Researcher: The target is a bacterial head-tail adaptor protein: MIRKKAQTYNDGTLKIYSVGNVSAPGDMPKDGLTLKETLRYHERTVGNQRYYVAMQAGAKVDAVLRCPLRRDVSAQDVAIPNDGKQYRITRVQYPEDAEPPSMDLTLERVTQNYELA

The starting binder is a nanobody, numbered sequentially rather than by an antibody scheme: EVQLVESGGGLVQPGGSLRLSCAASGFTISDYNMSWVRQAPGKGLEWVAVIMPDDGETDYVDSVKGRFTISRDNAKKSLYLQMNSLRAEDTAVYYCARIAKGGLAYYLEAIDVRGQGTLVTVSS

Computed backbone of the complex, before any changes:
């Protein structure tokens, strides 16, 4: 079976944001989102043991998304896939065997939405 | 017209096996996250298994892991759930489901098409 490399990123489009202070001077501090990247993605399985172990430890993994490799994406960035919901990127991994070069983003749903800048 | 039609449910004793089938029409099954979900009597909908587009990675809820196998036959436009070592708590209506393009596979709210379901009863 020949894997179709073009379909690896066909599940949707992901917007990735940096988190930073967007408060006006004199206002209370407020974190907001500044757009950093727009990438296509392919959803990967979460992985059975880590997902359920993380839930027991109080952290949970809601999705793993494979994207084209970008070096300006980091943990603690916020991702919005096609569903419009906000997720914190908790881990960025670079699979060695991926073709083309890719990154896997581990996502956790945020508890309170950030403001878009 | 996009349709999913489940079959293969029935009455089975604990420890028994069933194979559920899902006939898909109106779309290319390998382009979508495809899922089996179930609803036990008087309960809400529960995600059971998923198979990912293209590469066919699979995942399962812990309670069925090692006992159930999701699979896909793209030529026959069919999704399957092989259920072994059935238990009374597996009694439910099982639905074949398609996840909307760009939706996340583990989210029940992302289902855009499902069938009418097939009843599985596990009872002595």

Where do they meet?

Modeller: Mainly along target residues Y41 to V46, a strand running into a loop, with target D11, D62, A63, K85 and Y87 also involved. All three CDRs take part. Both the structures and the binding outcomes here are computed, not measured.

Researcher: Would the P53->N variant be a stronger or a weaker candidate for binding?

Modeller: Stronger, by prediction, so it becomes the template for further mutations. This CDR2 proline only grazes target D11 and H42. Asparagine hydrogen-bonds to D11, probably helping because it offers the carboxylate a donor that proline lacks.

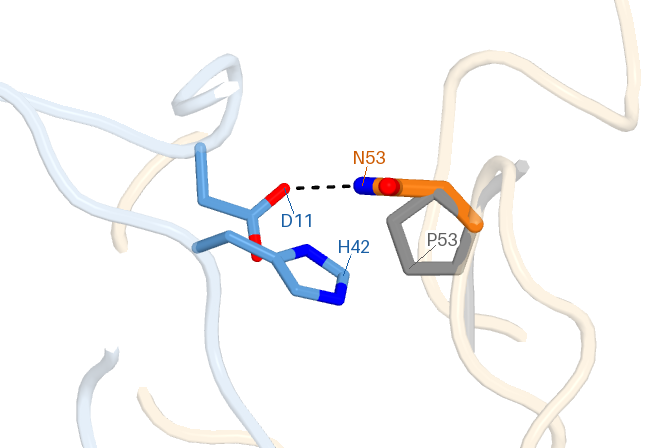
P53->N beside target D11 and H42, with the old side chain gray, the new one orange and target residues blue. These views use one predicted model apiece and draw its polar contacts as dashes; the text goes by what most predictions agree on, which may be fewer bonds.

Researcher: Tell me whether Y106->W gains or loses affinity.

Modeller: It loses a great deal of predicted affinity. The CDR3 tyrosine rests against target T45 and V46 and hydrogen-bonds to the V46 backbone. With tryptophan, no reliable pose emerges. Its larger ring, lacking the hydroxyl, may not fit this loop. Tyrosine stays.

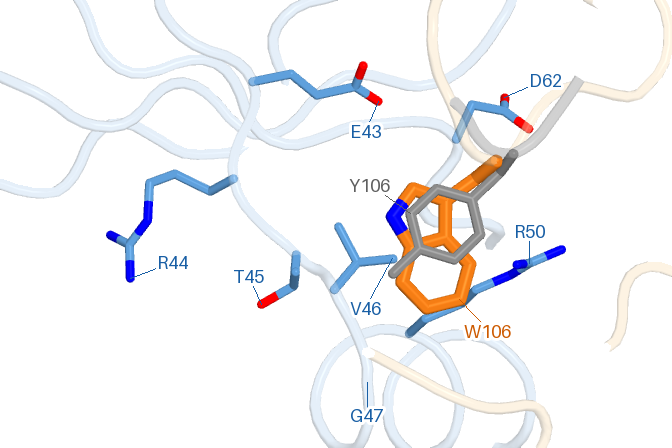
Y106->W with target T45, V46 and their neighbours.

Researcher: Does Y107->D sacrifice binding strength?

Modeller: No, modelled strength improves, and this is the new template. In CDR3, tyrosine lies against target D62 and Y87 and hydrogen-bonds to the former. Aspartate instead forms a salt bridge with target K85, which apparently outweighs the like charge of target D83 nearby. Elsewhere, binder N33 gains a hydrogen bond to target E43, while binder G102 loses its backbone bond to target D11.

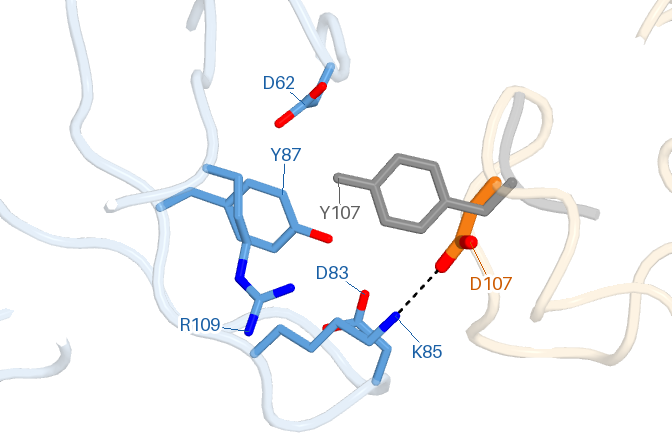
Y107->D among target D62, D83, K85 and Y87.

Researcher: Would G102->D be a gain or a loss?

Modeller: A large predicted loss, so glycine remains. In the template, its CDR3 backbone hydrogen-bonds to the backbone of target D83; the variant cannot be placed with confidence. Such a close approach may leave little room for a side chain, particularly an acid beside another acid.

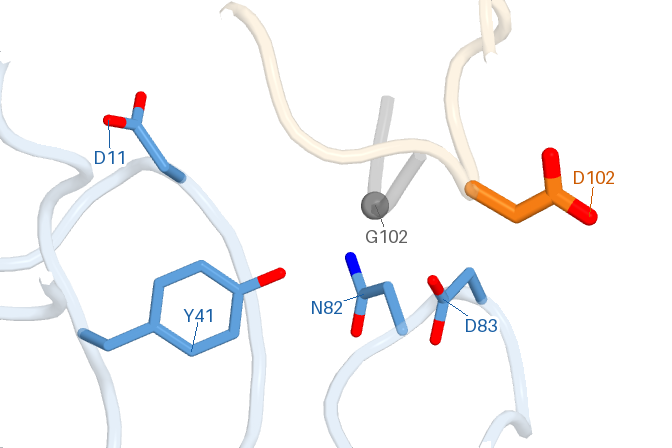
G102->D near target D11, Y41, N82 and D83.

Researcher: Would M52->Y make a stronger or a weaker candidate?

Modeller: Far weaker, the prediction suggests, and the template stands. The CDR2 methionine nestles against target E43 and T45. Tyrosine yields no dependable complex, perhaps because a rigid ring cannot follow that surface as a flexible chain does.

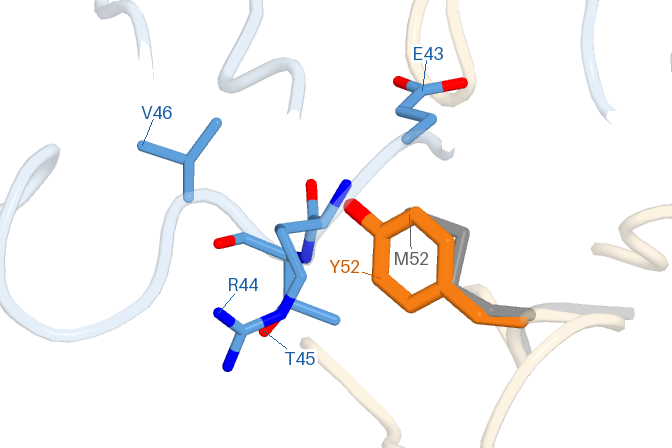
M52->Y, laid onto the template's pose, beside target E43 to V46.

Researcher: Tell me whether Y106->T gains or loses affinity.

Modeller: Computed affinity falls sharply, so tyrosine is kept. Threonine only brushes target R50 and D62, giving up the packing on target T45 and V46 and the backbone hydrogen bond. Binder D59 picks up a bond to the V46 backbone, without rescuing the variant. Threonine is probably too short to do the tyrosine's job.

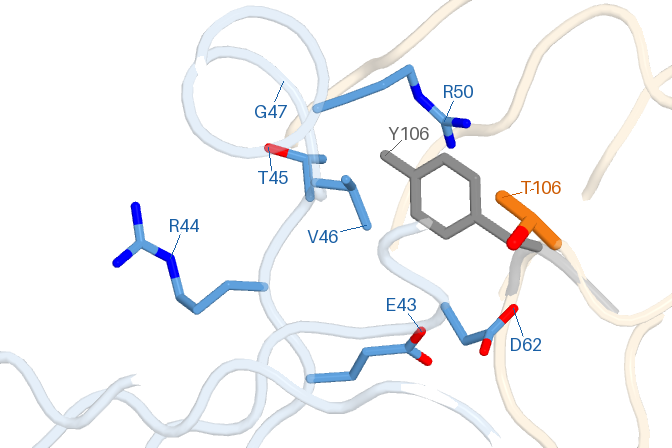
Y106->T with target T45, V46, R50 and D62.

Researcher: Does D107->W sacrifice binding strength?

Modeller: Yes, heavily in the prediction, and aspartate stays. Tryptophan trades the salt bridge with target K85 for packing against target D62 and Y87. Binder G102 regains its bond to target D11, and binder N33 loses its bond to target E43. This resembles the earlier tyrosine arrangement, suggesting that charge pairing serves this position better than aromatic packing.

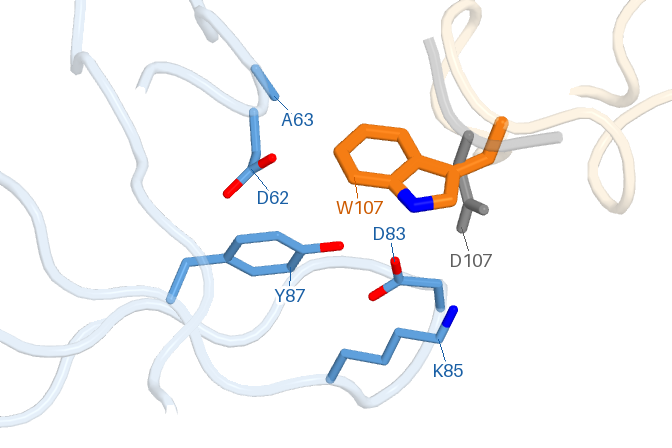
D107->W among target D62, D83, K85 and Y87.

Researcher: Would L104->K be a gain or a loss for binding?

Modeller: A large loss, as modelled, so leucine is retained. This CDR3 leucine sits against target E43, A63 and Y87. Lysine keeps A63 but shifts toward target L65 and P81 and forms a salt bridge with target D83. That pairing may not repay the lost packing and the cost of drawing a charge out of water.

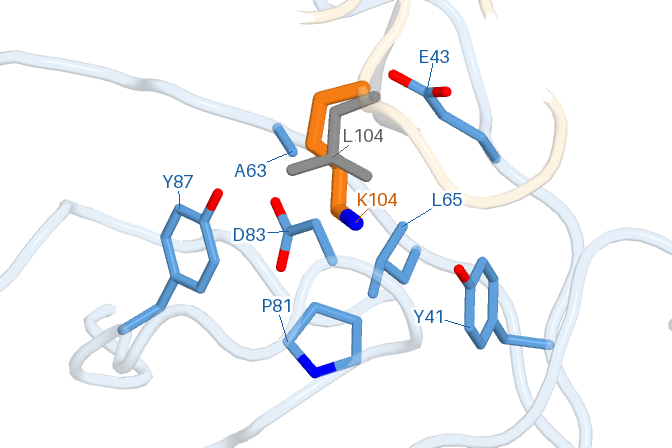
L104->K with target E43, A63, L65, P81, D83 and Y87.

Researcher: Would the A105->D variant be stronger or weaker?

Modeller: Much weaker, by prediction, and it is set aside. The CDR3 alanine hydrogen-bonds to target E43 through its backbone. With aspartate there is no trustworthy pose, plausibly because its carboxylate repels that same glutamate.

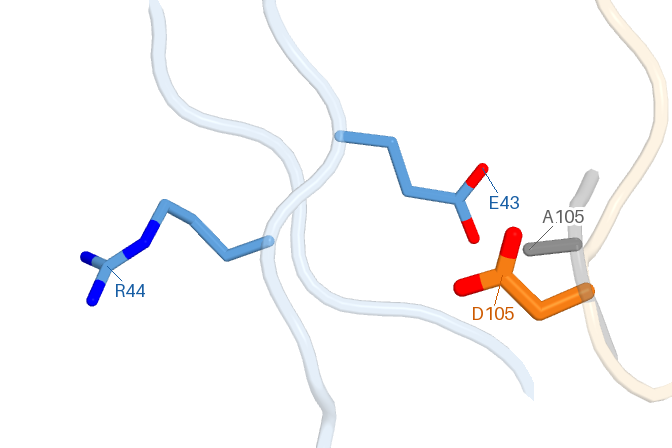
A105->D, laid onto the template's pose, beside target E43 and R44.

Researcher: Tell me whether A105->N gains or loses affinity.

Modeller: It is expected to lose a lot, so alanine stays. Asparagine keeps the backbone bond to target E43 and adds a side-chain bond and packing there. However, binder N33, N53 and D55 lose their hydrogen bonds to target E43, D11 and H42 respectively, although binder D54 takes up H42. The extra bulk seems to unsettle the surrounding interface.

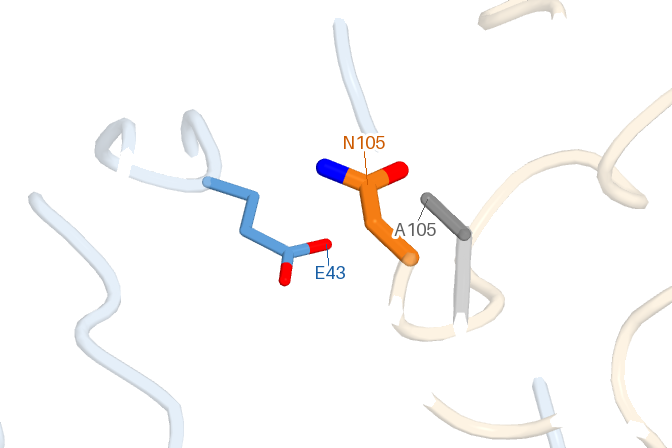
A105->N beside target E43.

Researcher: Does D55->N sacrifice binding strength?

Modeller: No, predicted strength is about the same, and the template keeps aspartate. Its hydrogen bond from CDR2 to target H42 gives way to a glancing contact, so that bond probably contributes little.

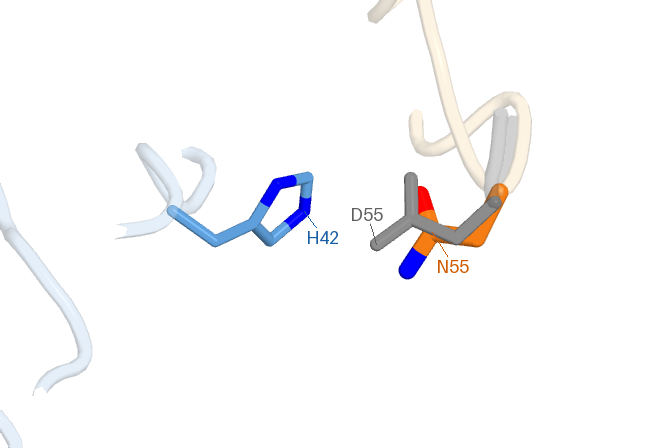
D55->N beside target H42.

Researcher: Would D59->Y be a gain or a loss?

Modeller: A steep computed loss, leaving the template unchanged. This CDR2 aspartate leans on target T45 and hydrogen-bonds to the backbone of target G47. The variant finds no convincing bound position; the ring may be too large to sit so close to the loop.

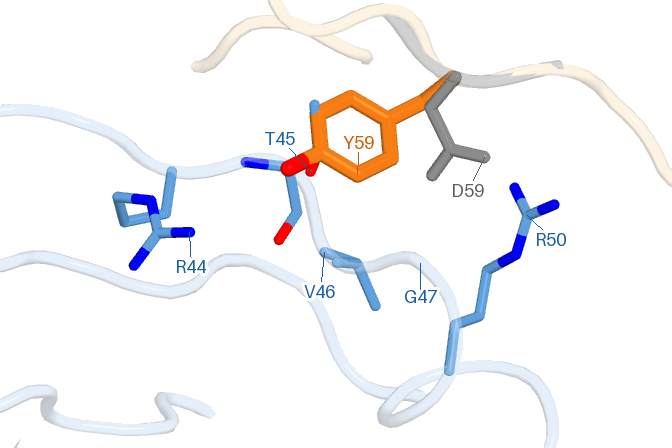
D59->Y, laid onto the template's pose, near target T45, V46 and G47.

Researcher: Would N33->K be a stronger or a weaker candidate?

Modeller: Stronger, according to the prediction, and it becomes the template. The CDR1 asparagine hydrogen-bonds to target E43. Lysine lies along E43 and forms salt bridges with both it and target D11, so a long, positive side chain appears to suit this acidic patch. The framework also joins in: binder D62 hydrogen-bonds to target Y52, and binder K65 bonds to and rests against target N48.

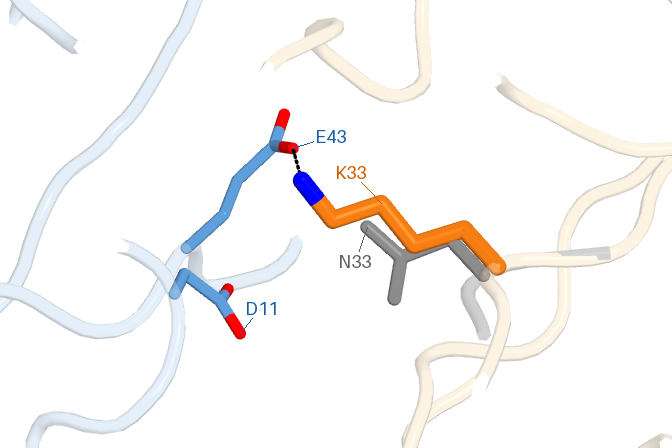
N33->K with target D11 and E43.

Researcher: Tell me whether A105->K gains or loses affinity.

Modeller: It loses much of its modelled affinity, and alanine is kept. Lysine preserves the backbone bond to target E43 and adds packing and a salt bridge there, while binder G102 gains bonds to target D11 and Y41. But binder E57 loses its packing against target R44, and binder D59 lets go of target T45 and G47. With acidic, neutral and basic replacements all faring badly, size is the likely constraint.

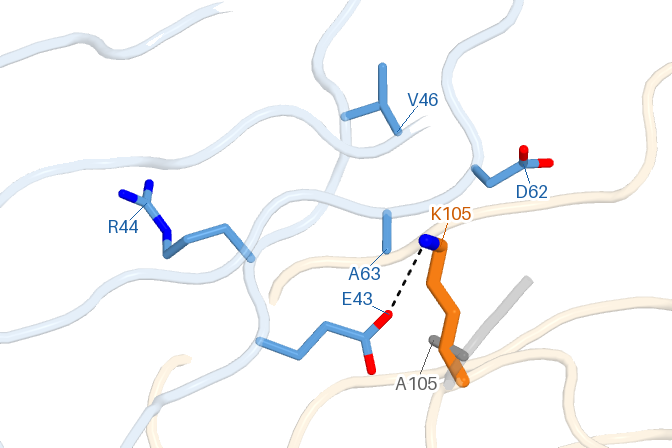
A105->K near target E43, R44 and V46.

Researcher: Does M52->N sacrifice binding strength?

Modeller: Yes, predicted strength drops, so methionine stays. Asparagine still touches target T45 but swaps packing against target E43 for a hydrogen bond to its backbone. Binder V50 and E57 gain contacts with T45, and binder D59 with target G47. Meanwhile, binder Y106 loses its hold on target V46, and binder D62 its bond to target Y52. Methionine may help seat the nanobody so that those contacts can form.

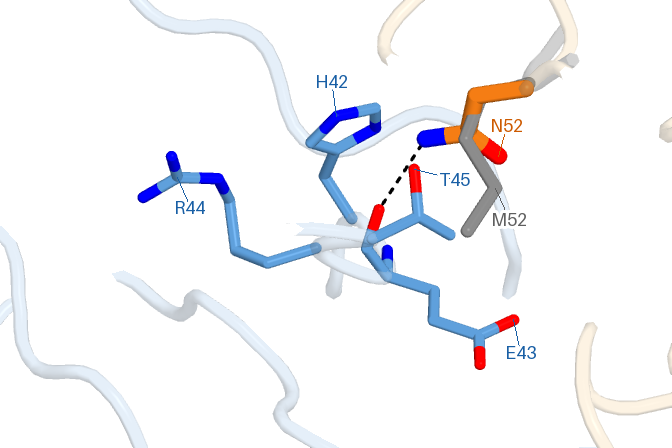
M52->N along target H42 to T45.

Researcher: Which design is best overall?

Modeller: P53->N + Y107->D + N33->K, which has a confidently modelled interface and is predicted to bind far better than the start: EVQLVESGGGLVQPGGSLRLSCAASGFTISDYKMSWVRQAPGKGLEWVAVIMNDDGETDYVDSVKGRFTISRDNAKKSLYLQMNSLRAEDTAVYYCARIAKGGLAYDLEAIDVRGQGTLVTVSS

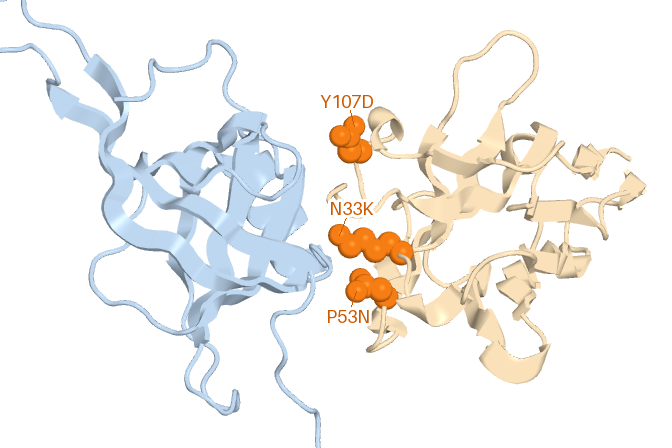
The whole final complex, with the target pale blue, the binder pale orange and side chains that differ from the start as orange spheres.

Researcher: What does this target want from a binder?

Modeller: The predictions favor matched charges and hydrogen-bond donors: lysine at binder position 33 for target D11 and E43, asparagine at 53 for D11, and aspartate at 107, which joins binder E109 at target K85.

Along target E43 to G47, they favor a close fit from the binder's flexible M52, compact D59, small A105 and Y106, which both packs and hydrogen-bonds. Binder L104 supplies nonpolar packing against target E43 and Y87, and G102 allows a backbone bond to target D83. Binder E57 pairs with target R44, though no variant tests it, while position 55 tolerates asparagine.

They disfavor bulky rings at binder positions 52, 59 and 107, asparagine at 52, aspartate at 102, lysine at 104, larger side chains at 105, and tryptophan or threonine at 106. Even an added salt bridge can accompany weaker predicted binding when the surrounding fit is disturbed.